# Shaping a minibinder for a bacterial Aha1-like domain

A tryptophan on a strand, with lysines and a tyrosine nearby, is the landmark of this binding site. The target is a bacterial Activator of Hsp90 ATPase homologue 1/2-like C-terminal domain-containing protein, and the binder is a 67-residue, three-helix minibinder. Nothing here is measured: every structure and binding effect is a computational prediction.

Target sequence: MTRGFEAINSVNIDAPRADVWDALTNPAKVKEYLHGTEMSTDWKVGSPIYWRGEWKGKSYEDKGKILEVEPQRLISYTHWSPLGGSEDKPENYHTVTYELDGDDGKTTLTLTQDNNPTKEDAEKMAKDNWGPVLKGLKETAEKQT

Starting binder: MSDEEKDVLFQIAEKLVEEYRRLRESGRYSEEEAKRWLDERVEELRKRMSGKEFFVFRRFLQMNLAE

Each design is compared with the reference, the best binder so far, and its swaps carry forward only if it improves on it. Residues are the binder's unless marked as the target's.

## 1. Position 51

Could Gly51→Lys weaken the interaction with the target? Yes, weaker binding is predicted. Glycine, in helix 3, only grazes target Pro132, while lysine rests against it. The added contact brings no benefit, perhaps because a long, charged chain fits poorly beside the nonpolar ring.

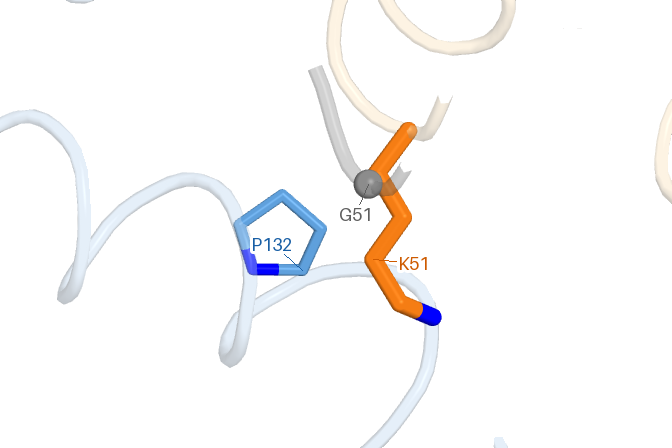
Gly51→Lys beside target Pro132, with the old side chain gray, the new one orange and target residues blue. These views use one predicted model apiece and draw its polar contacts as dashes; the text counts only contacts that most of the models share.

## 2. Position 43

Could Glu43→Asp give the binder a tighter hold? Yes, the modelled hold is tighter, and this design becomes the reference. Neither acid makes a lasting contact with the target from this spot in helix 2, so the contacts leave the gain unexplained.

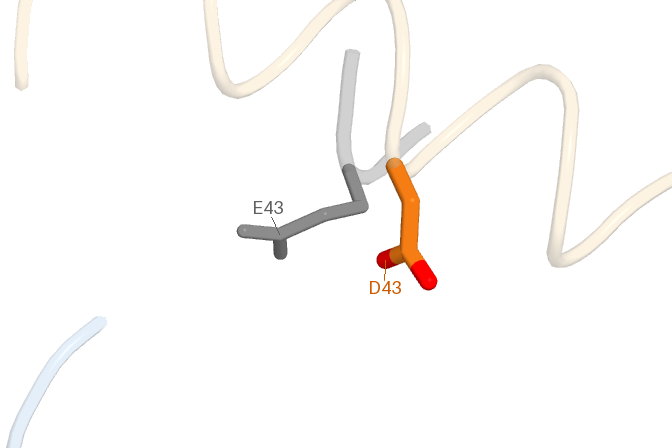
Glu43→Asp, with no target residue close enough to draw.

## 3. Position 6

If the reference acquires Lys6→Arg, which way does binding move? Downward, by prediction. Lysine, in helix 1, lies against target His35 and Trp55 and hydrogen-bonds to the His35 backbone. Arginine keeps that bond but loses the His35 packing, and Phe54 and Phe55 shed contacts too. Its broader tip may fit less well.

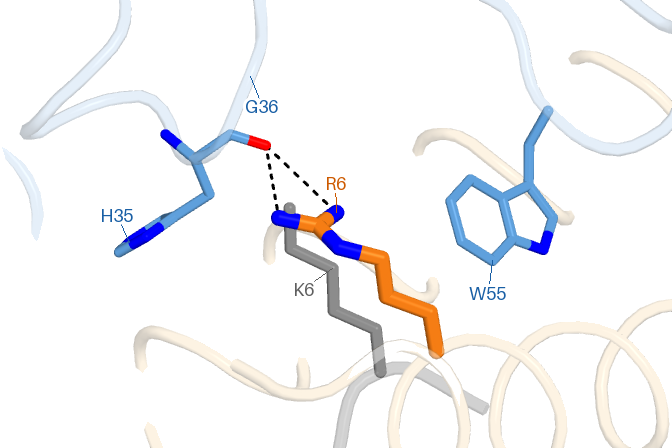
Lys6→Arg with target His35, Gly36 and Trp55.

## 4. Position 59

Should Arg59→Asn go into affinity maturation? Not on this evidence; it is predicted to undermine binding. Arginine reaches from helix 3 to target Tyr60 and Leu83 and forms a salt bridge with target Asp62. The shorter, neutral asparagine gains a hydrogen bond to Tyr60 but gives up the other two partners, and the binder shifts.

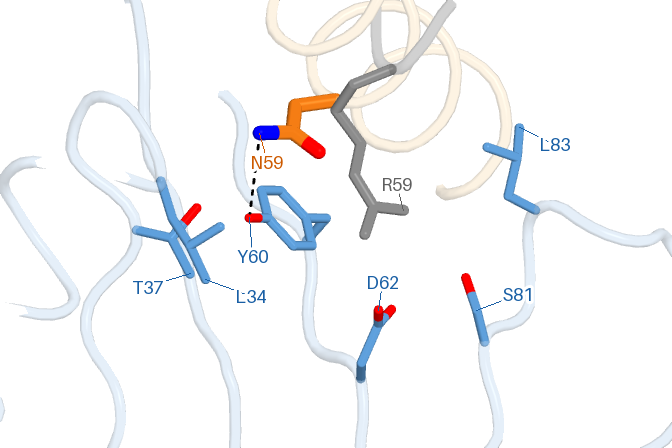
Arg59→Asn with target Leu34, Thr37, Tyr60, Asp62, Ser81 and Leu83.

## 5. Position 58

Could Arg58→Asn weaken the interaction? Unlikely; computed binding stays similar, and the reference stands. This helix 3 arginine only brushes target Asp128 and Asn129, so there is probably little to lose when asparagine falls out of reach.

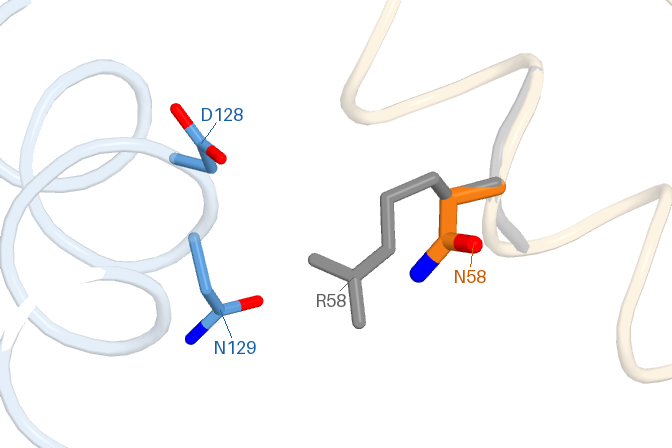
Arg58→Asn with target Asp128 and Asn129.

## 6. Positions 10 and 59

Could Phe10→Trp with Arg59→Lys tighten the hold? No, the predicted hold stays similar. In helix 1, tryptophan covers target Trp55, Lys56 and Lys58 as phenylalanine does. Lys59 keeps target Tyr60 and the Asp62 salt bridge, though not Leu83. Both swaps conserve chemistry, but opposing effects could also cancel.

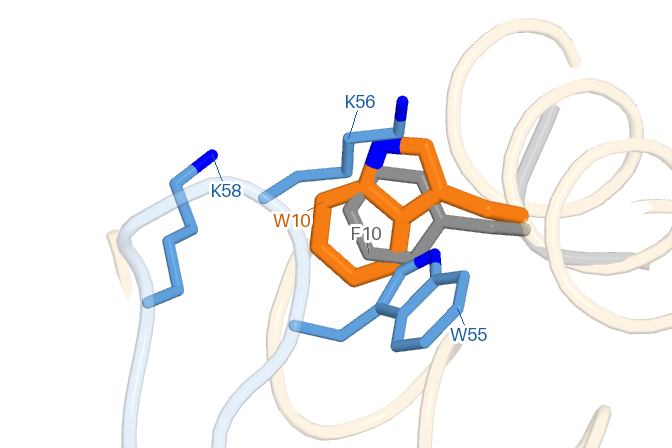
Phe10→Trp with target Trp55, Lys56 and Lys58.

## 7. Position 62

Suppose the reference takes Gln62→Lys: where does binding go? Upward, in the prediction, making this the new reference. Both side chains lean from helix 3 onto target Leu83. Meanwhile Arg59 trades its salt bridge with target Asp62 for hydrogen bonds to target Thr37 and the Leu34 backbone, a rearrangement that may account for the gain.

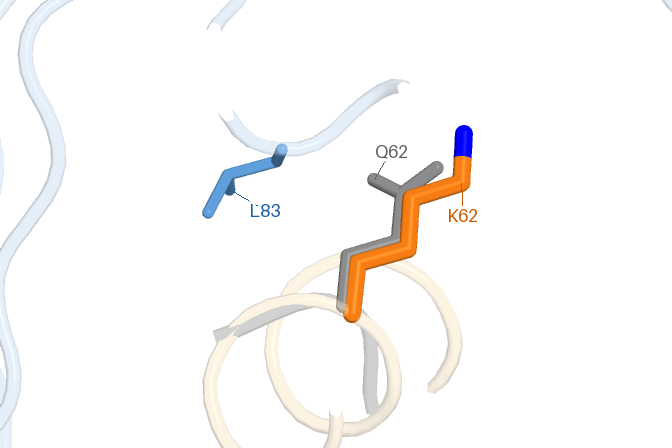
Gln62→Lys beside target Leu83.

## 8. Position 63

Does Met63→Trp belong in affinity maturation? No, predicted binding drops sharply. Methionine, late in helix 3, nestles among target Lys58, Ser59, Tyr60 and Leu83. Tryptophan reaches target Trp55 in place of Ser59, while Lys6 and Asp7 lose their hydrogen bonds to the target. The rigid double ring plausibly pushes helix 1 out of place.

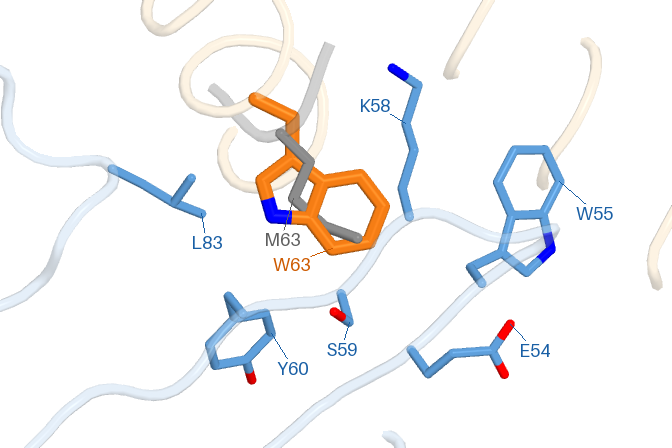
Met63→Trp with target Glu54, Trp55, Lys58, Ser59, Tyr60 and Leu83.

## 9. Position 6

Could Lys6→Met weaken the interaction? Yes, it is expected to. Methionine still touches target Trp55, but it has no amine to bond to the target's His35 backbone, and the packing there goes too. As with arginine, a poorer fit at His35 may be the cost.

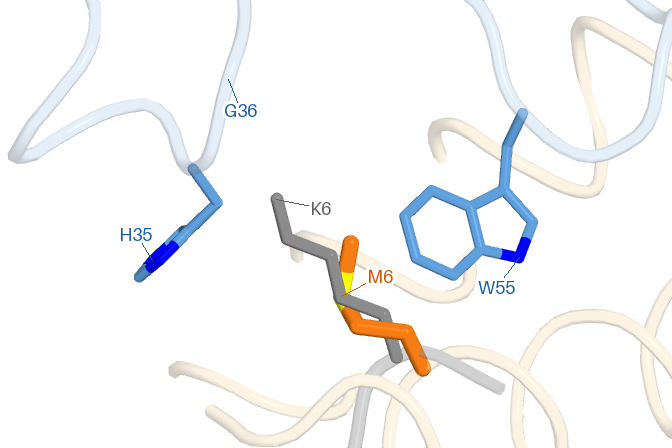
Lys6→Met with target His35, Gly36 and Trp55.

## 10. Position 59

Could Arg59→Phe give a tighter hold? No, the modelled hold is far looser. Phenylalanine keeps contact with target Tyr60, but its ring cannot replace arginine's hydrogen bonds to target Leu34 and Thr37. Those polar groups are probably left without a good partner.

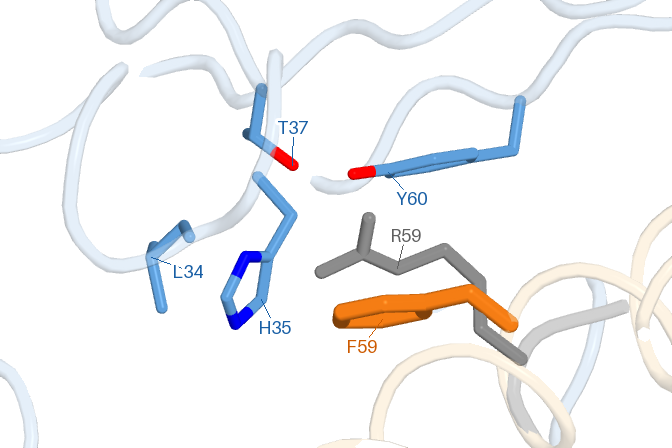
Arg59→Phe with target Leu34, His35, Thr37 and Tyr60.

## 11. Position 59

With Arg59→Leu, which way does binding move? Steeply downward, the prediction says. Leucine also keeps target Tyr60 and forfeits both hydrogen bonds. New salt bridges, from Glu14 to target Lys58 and from Lys62 to target Asp62, apparently cannot compensate.

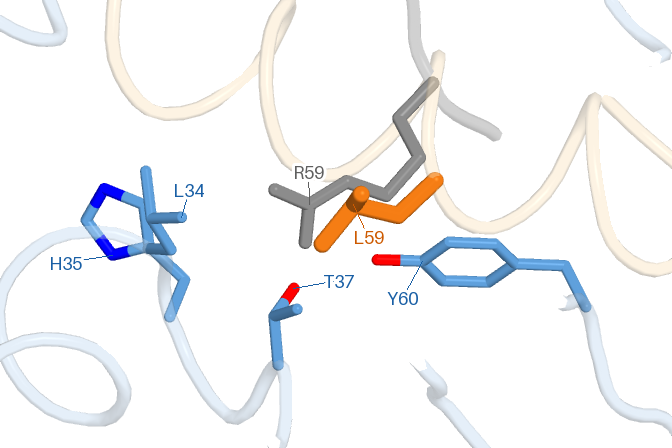
Arg59→Leu with target Leu34, His35, Thr37 and Tyr60.

## 12. Position 59

Should Arg59→Met go forward to affinity maturation? No, it lowers predicted binding, though less than phenylalanine or leucine. Again contact with target Tyr60 survives and the hydrogen bonds vanish, this time with a shift of the binder. Flexibility may soften the penalty for a nonpolar side chain here.

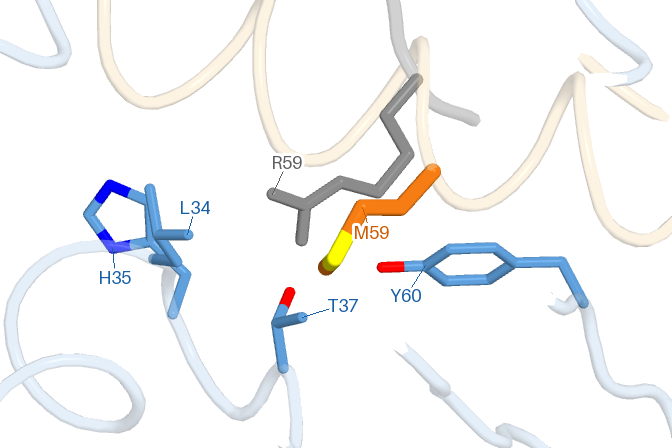
Arg59→Met with target Leu34, His35, Thr37 and Tyr60.

## 13. Positions 46 and 54

Could Arg46→Glu with Phe54→Gly weaken the interaction? Yes, and the computed loss is large. Arg46, in helix 2, forms a salt bridge with target Asp128 despite sitting near the like charge of target Lys127. Phe54, in helix 3, rests on the same aspartate. Neither replacement holds a contact and the binder moves, but the blame cannot be divided.

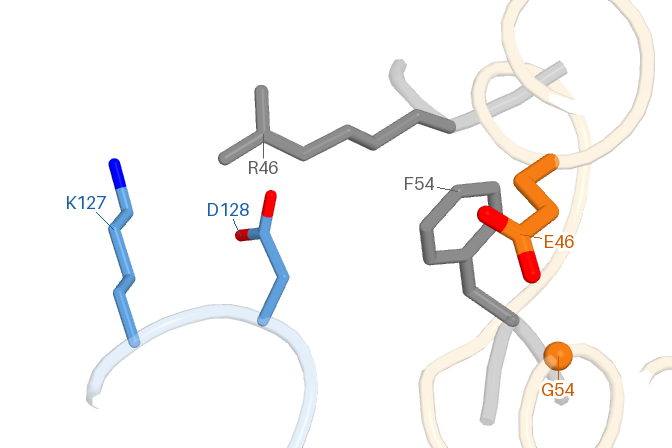
Arg46→Glu and Phe54→Gly with target Lys127 and Asp128.

## 14. Position 54

Could Phe54→Ile tighten the hold? No, a much looser hold is predicted. Isoleucine misses target Asp128, the binder shifts, and Lys6 leaves target His35. The ring's size or shape seems to matter, and its removal could be enough to explain the previous result.

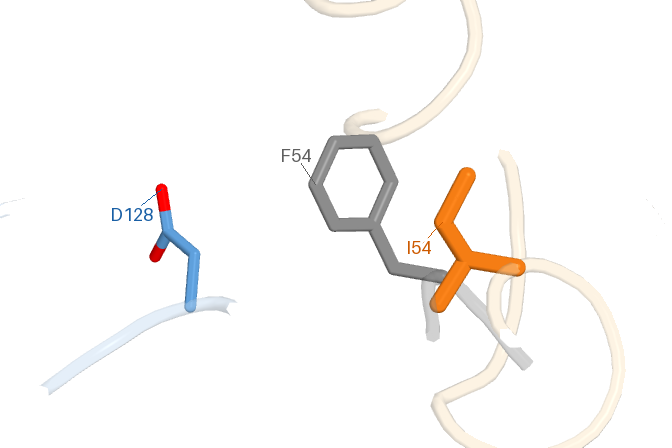
Phe54→Ile beside target Asp128.

## 15. Positions 51 and 60

If the reference gains Gly51→Leu and Phe60→Arg, where does binding go? Far downward in the prediction, with no reliable bound arrangement. One swap adds bulk near target Pro132, and the other puts a charge where a helix 3 ring meets target Trp55. Either could be disruptive.

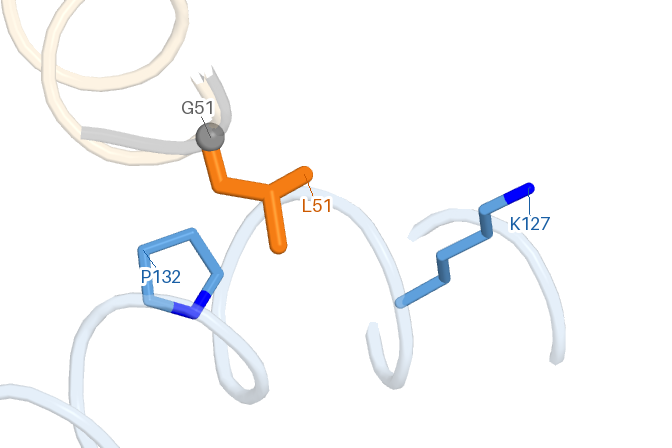
Gly51→Leu, laid onto the earlier design's pose, with target Lys127 and Pro132.

## 16. Positions 6 and 10

Should Lys6→Arg with Phe10→Ile enter affinity maturation? No, predicted binding is far weaker, and the binder cannot be placed with confidence. Arg6 is already unfavorable alone. Removing the ring that covers target Trp55, Lys56 and Lys58 probably adds to the harm.

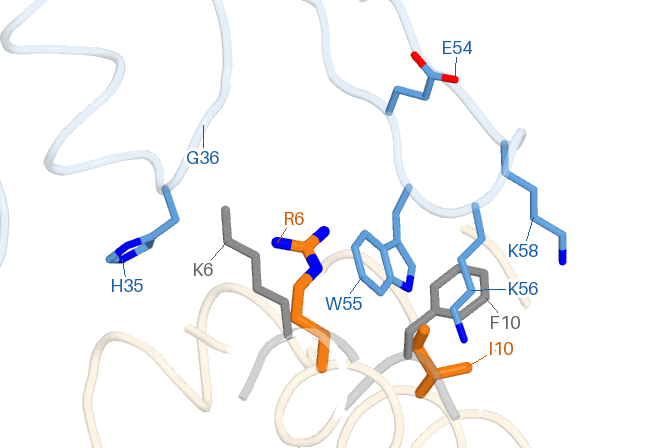
Lys6→Arg and Phe10→Ile with target His35, Gly36, Glu54, Trp55, Lys56 and Lys58.

## 17. Position 10

Could Phe10→Leu weaken the interaction? Yes, severely, by prediction. Leucine keeps target Lys58 but loses Trp55 and Lys56, and Lys6 slips off target His35. Since tryptophan is tolerated in design 6, a broad aromatic face appears to be what spans this patch.

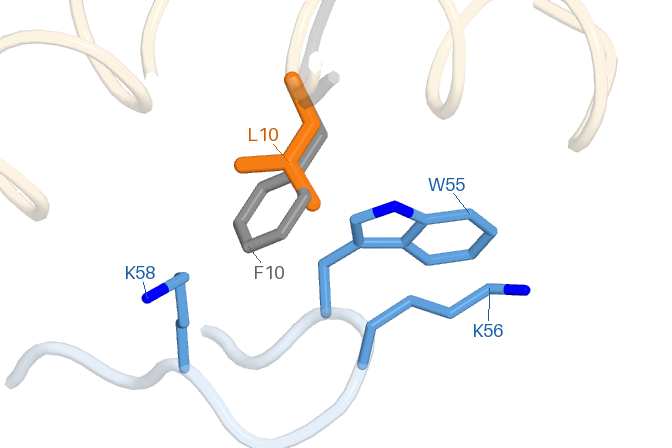
Phe10→Leu with target Trp55, Lys56 and Lys58.

## 18. Positions 55 and 59

Could Phe55→Ile with Arg59→Asn give a tighter hold? Yes, the modelled hold tightens, and this design becomes the reference. In helix 3, isoleucine keeps target Leu34, His35, Pro132 and Val133, dropping only Asn129. Asparagine hydrogen-bonds to target Tyr60 and the Leu34 backbone, though not Thr37. The binder shifts, bringing Lys35 onto target Gly84 and Gly85 and taking Lys6 off target His35.

Asn59 is unfavorable in design 4, which has Phe55 and Gln62, so context seems to matter. Perhaps the smaller Ile55 lets a short polar side chain reach the target backbone, but no design tests Ile55 alone.

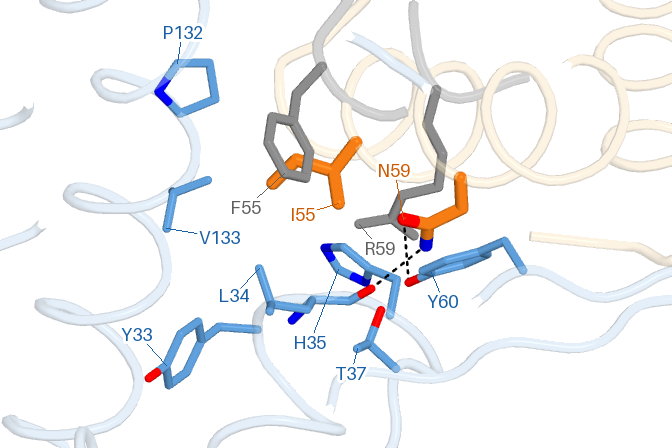
Phe55→Ile and Arg59→Asn with target Tyr33, Leu34, His35, Thr37, Tyr60, Pro132 and Val133.

## 19. Position 35

With Lys35→Asn, which way does binding move? Probably nowhere; the prediction is flat, and the reference stands. From helix 2, lysine touches target Gly84 and Gly85. Asparagine keeps only Gly85, but Leu38 picks up Gly84 and Arg24 pairs with target Glu87, which may offset the loss.

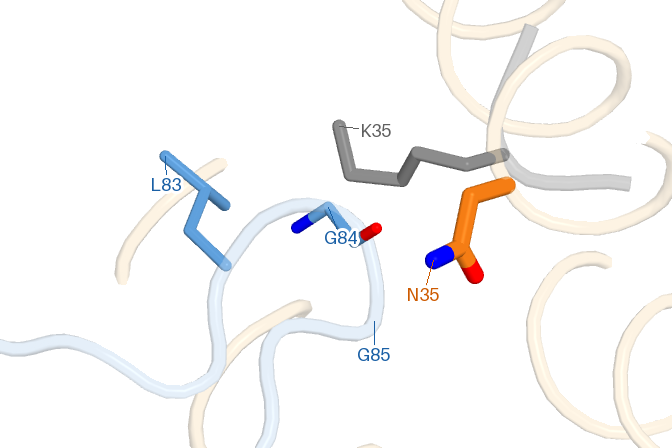
Lys35→Asn with target Leu83, Gly84 and Gly85.

## What this target wants

The best binder is design 18, carrying Glu43→Asp, Phe55→Ile, Arg59→Asn and Gln62→Lys. It is predicted to bind far better than the start, with a confidently modelled interface.

Final binder: MSDEEKDVLFQIAEKLVEEYRRLRESGRYSEEEAKRWLDERVDELRKRMSGKEFIVFRNFLKMNLAE

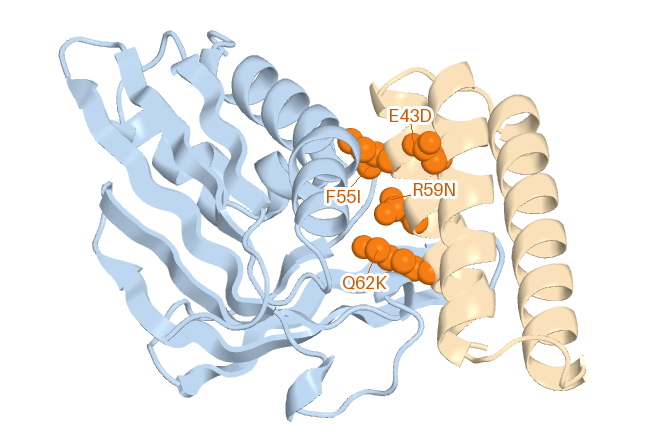
The final complex, with the target pale blue, the binder pale orange and side chains that differ from the start as orange spheres.

Around target Trp55, the predictions favor an aromatic ring at position 10 and flexible methionine at 63, with Phe60 retained. Lysine fares best at 6, although its bond to target His35 is absent from the final complex.

Along helix 3, they favor hydrophobic Ile55 against target Leu34, Pro132 and Val133, together with a hydrogen-bond donor at 59, here asparagine. Lys62 lies on target Leu83 and finally pairs with target Asp62. Asp43 and Phe54 are favored too, though the final contacts do not show why, while positions 35 and 58 tolerate asparagine.

The predictions argue against nonpolar side chains at 59, leucine at 10, tryptophan at 63, bulk in place of Gly51 and loss of the ring at 54.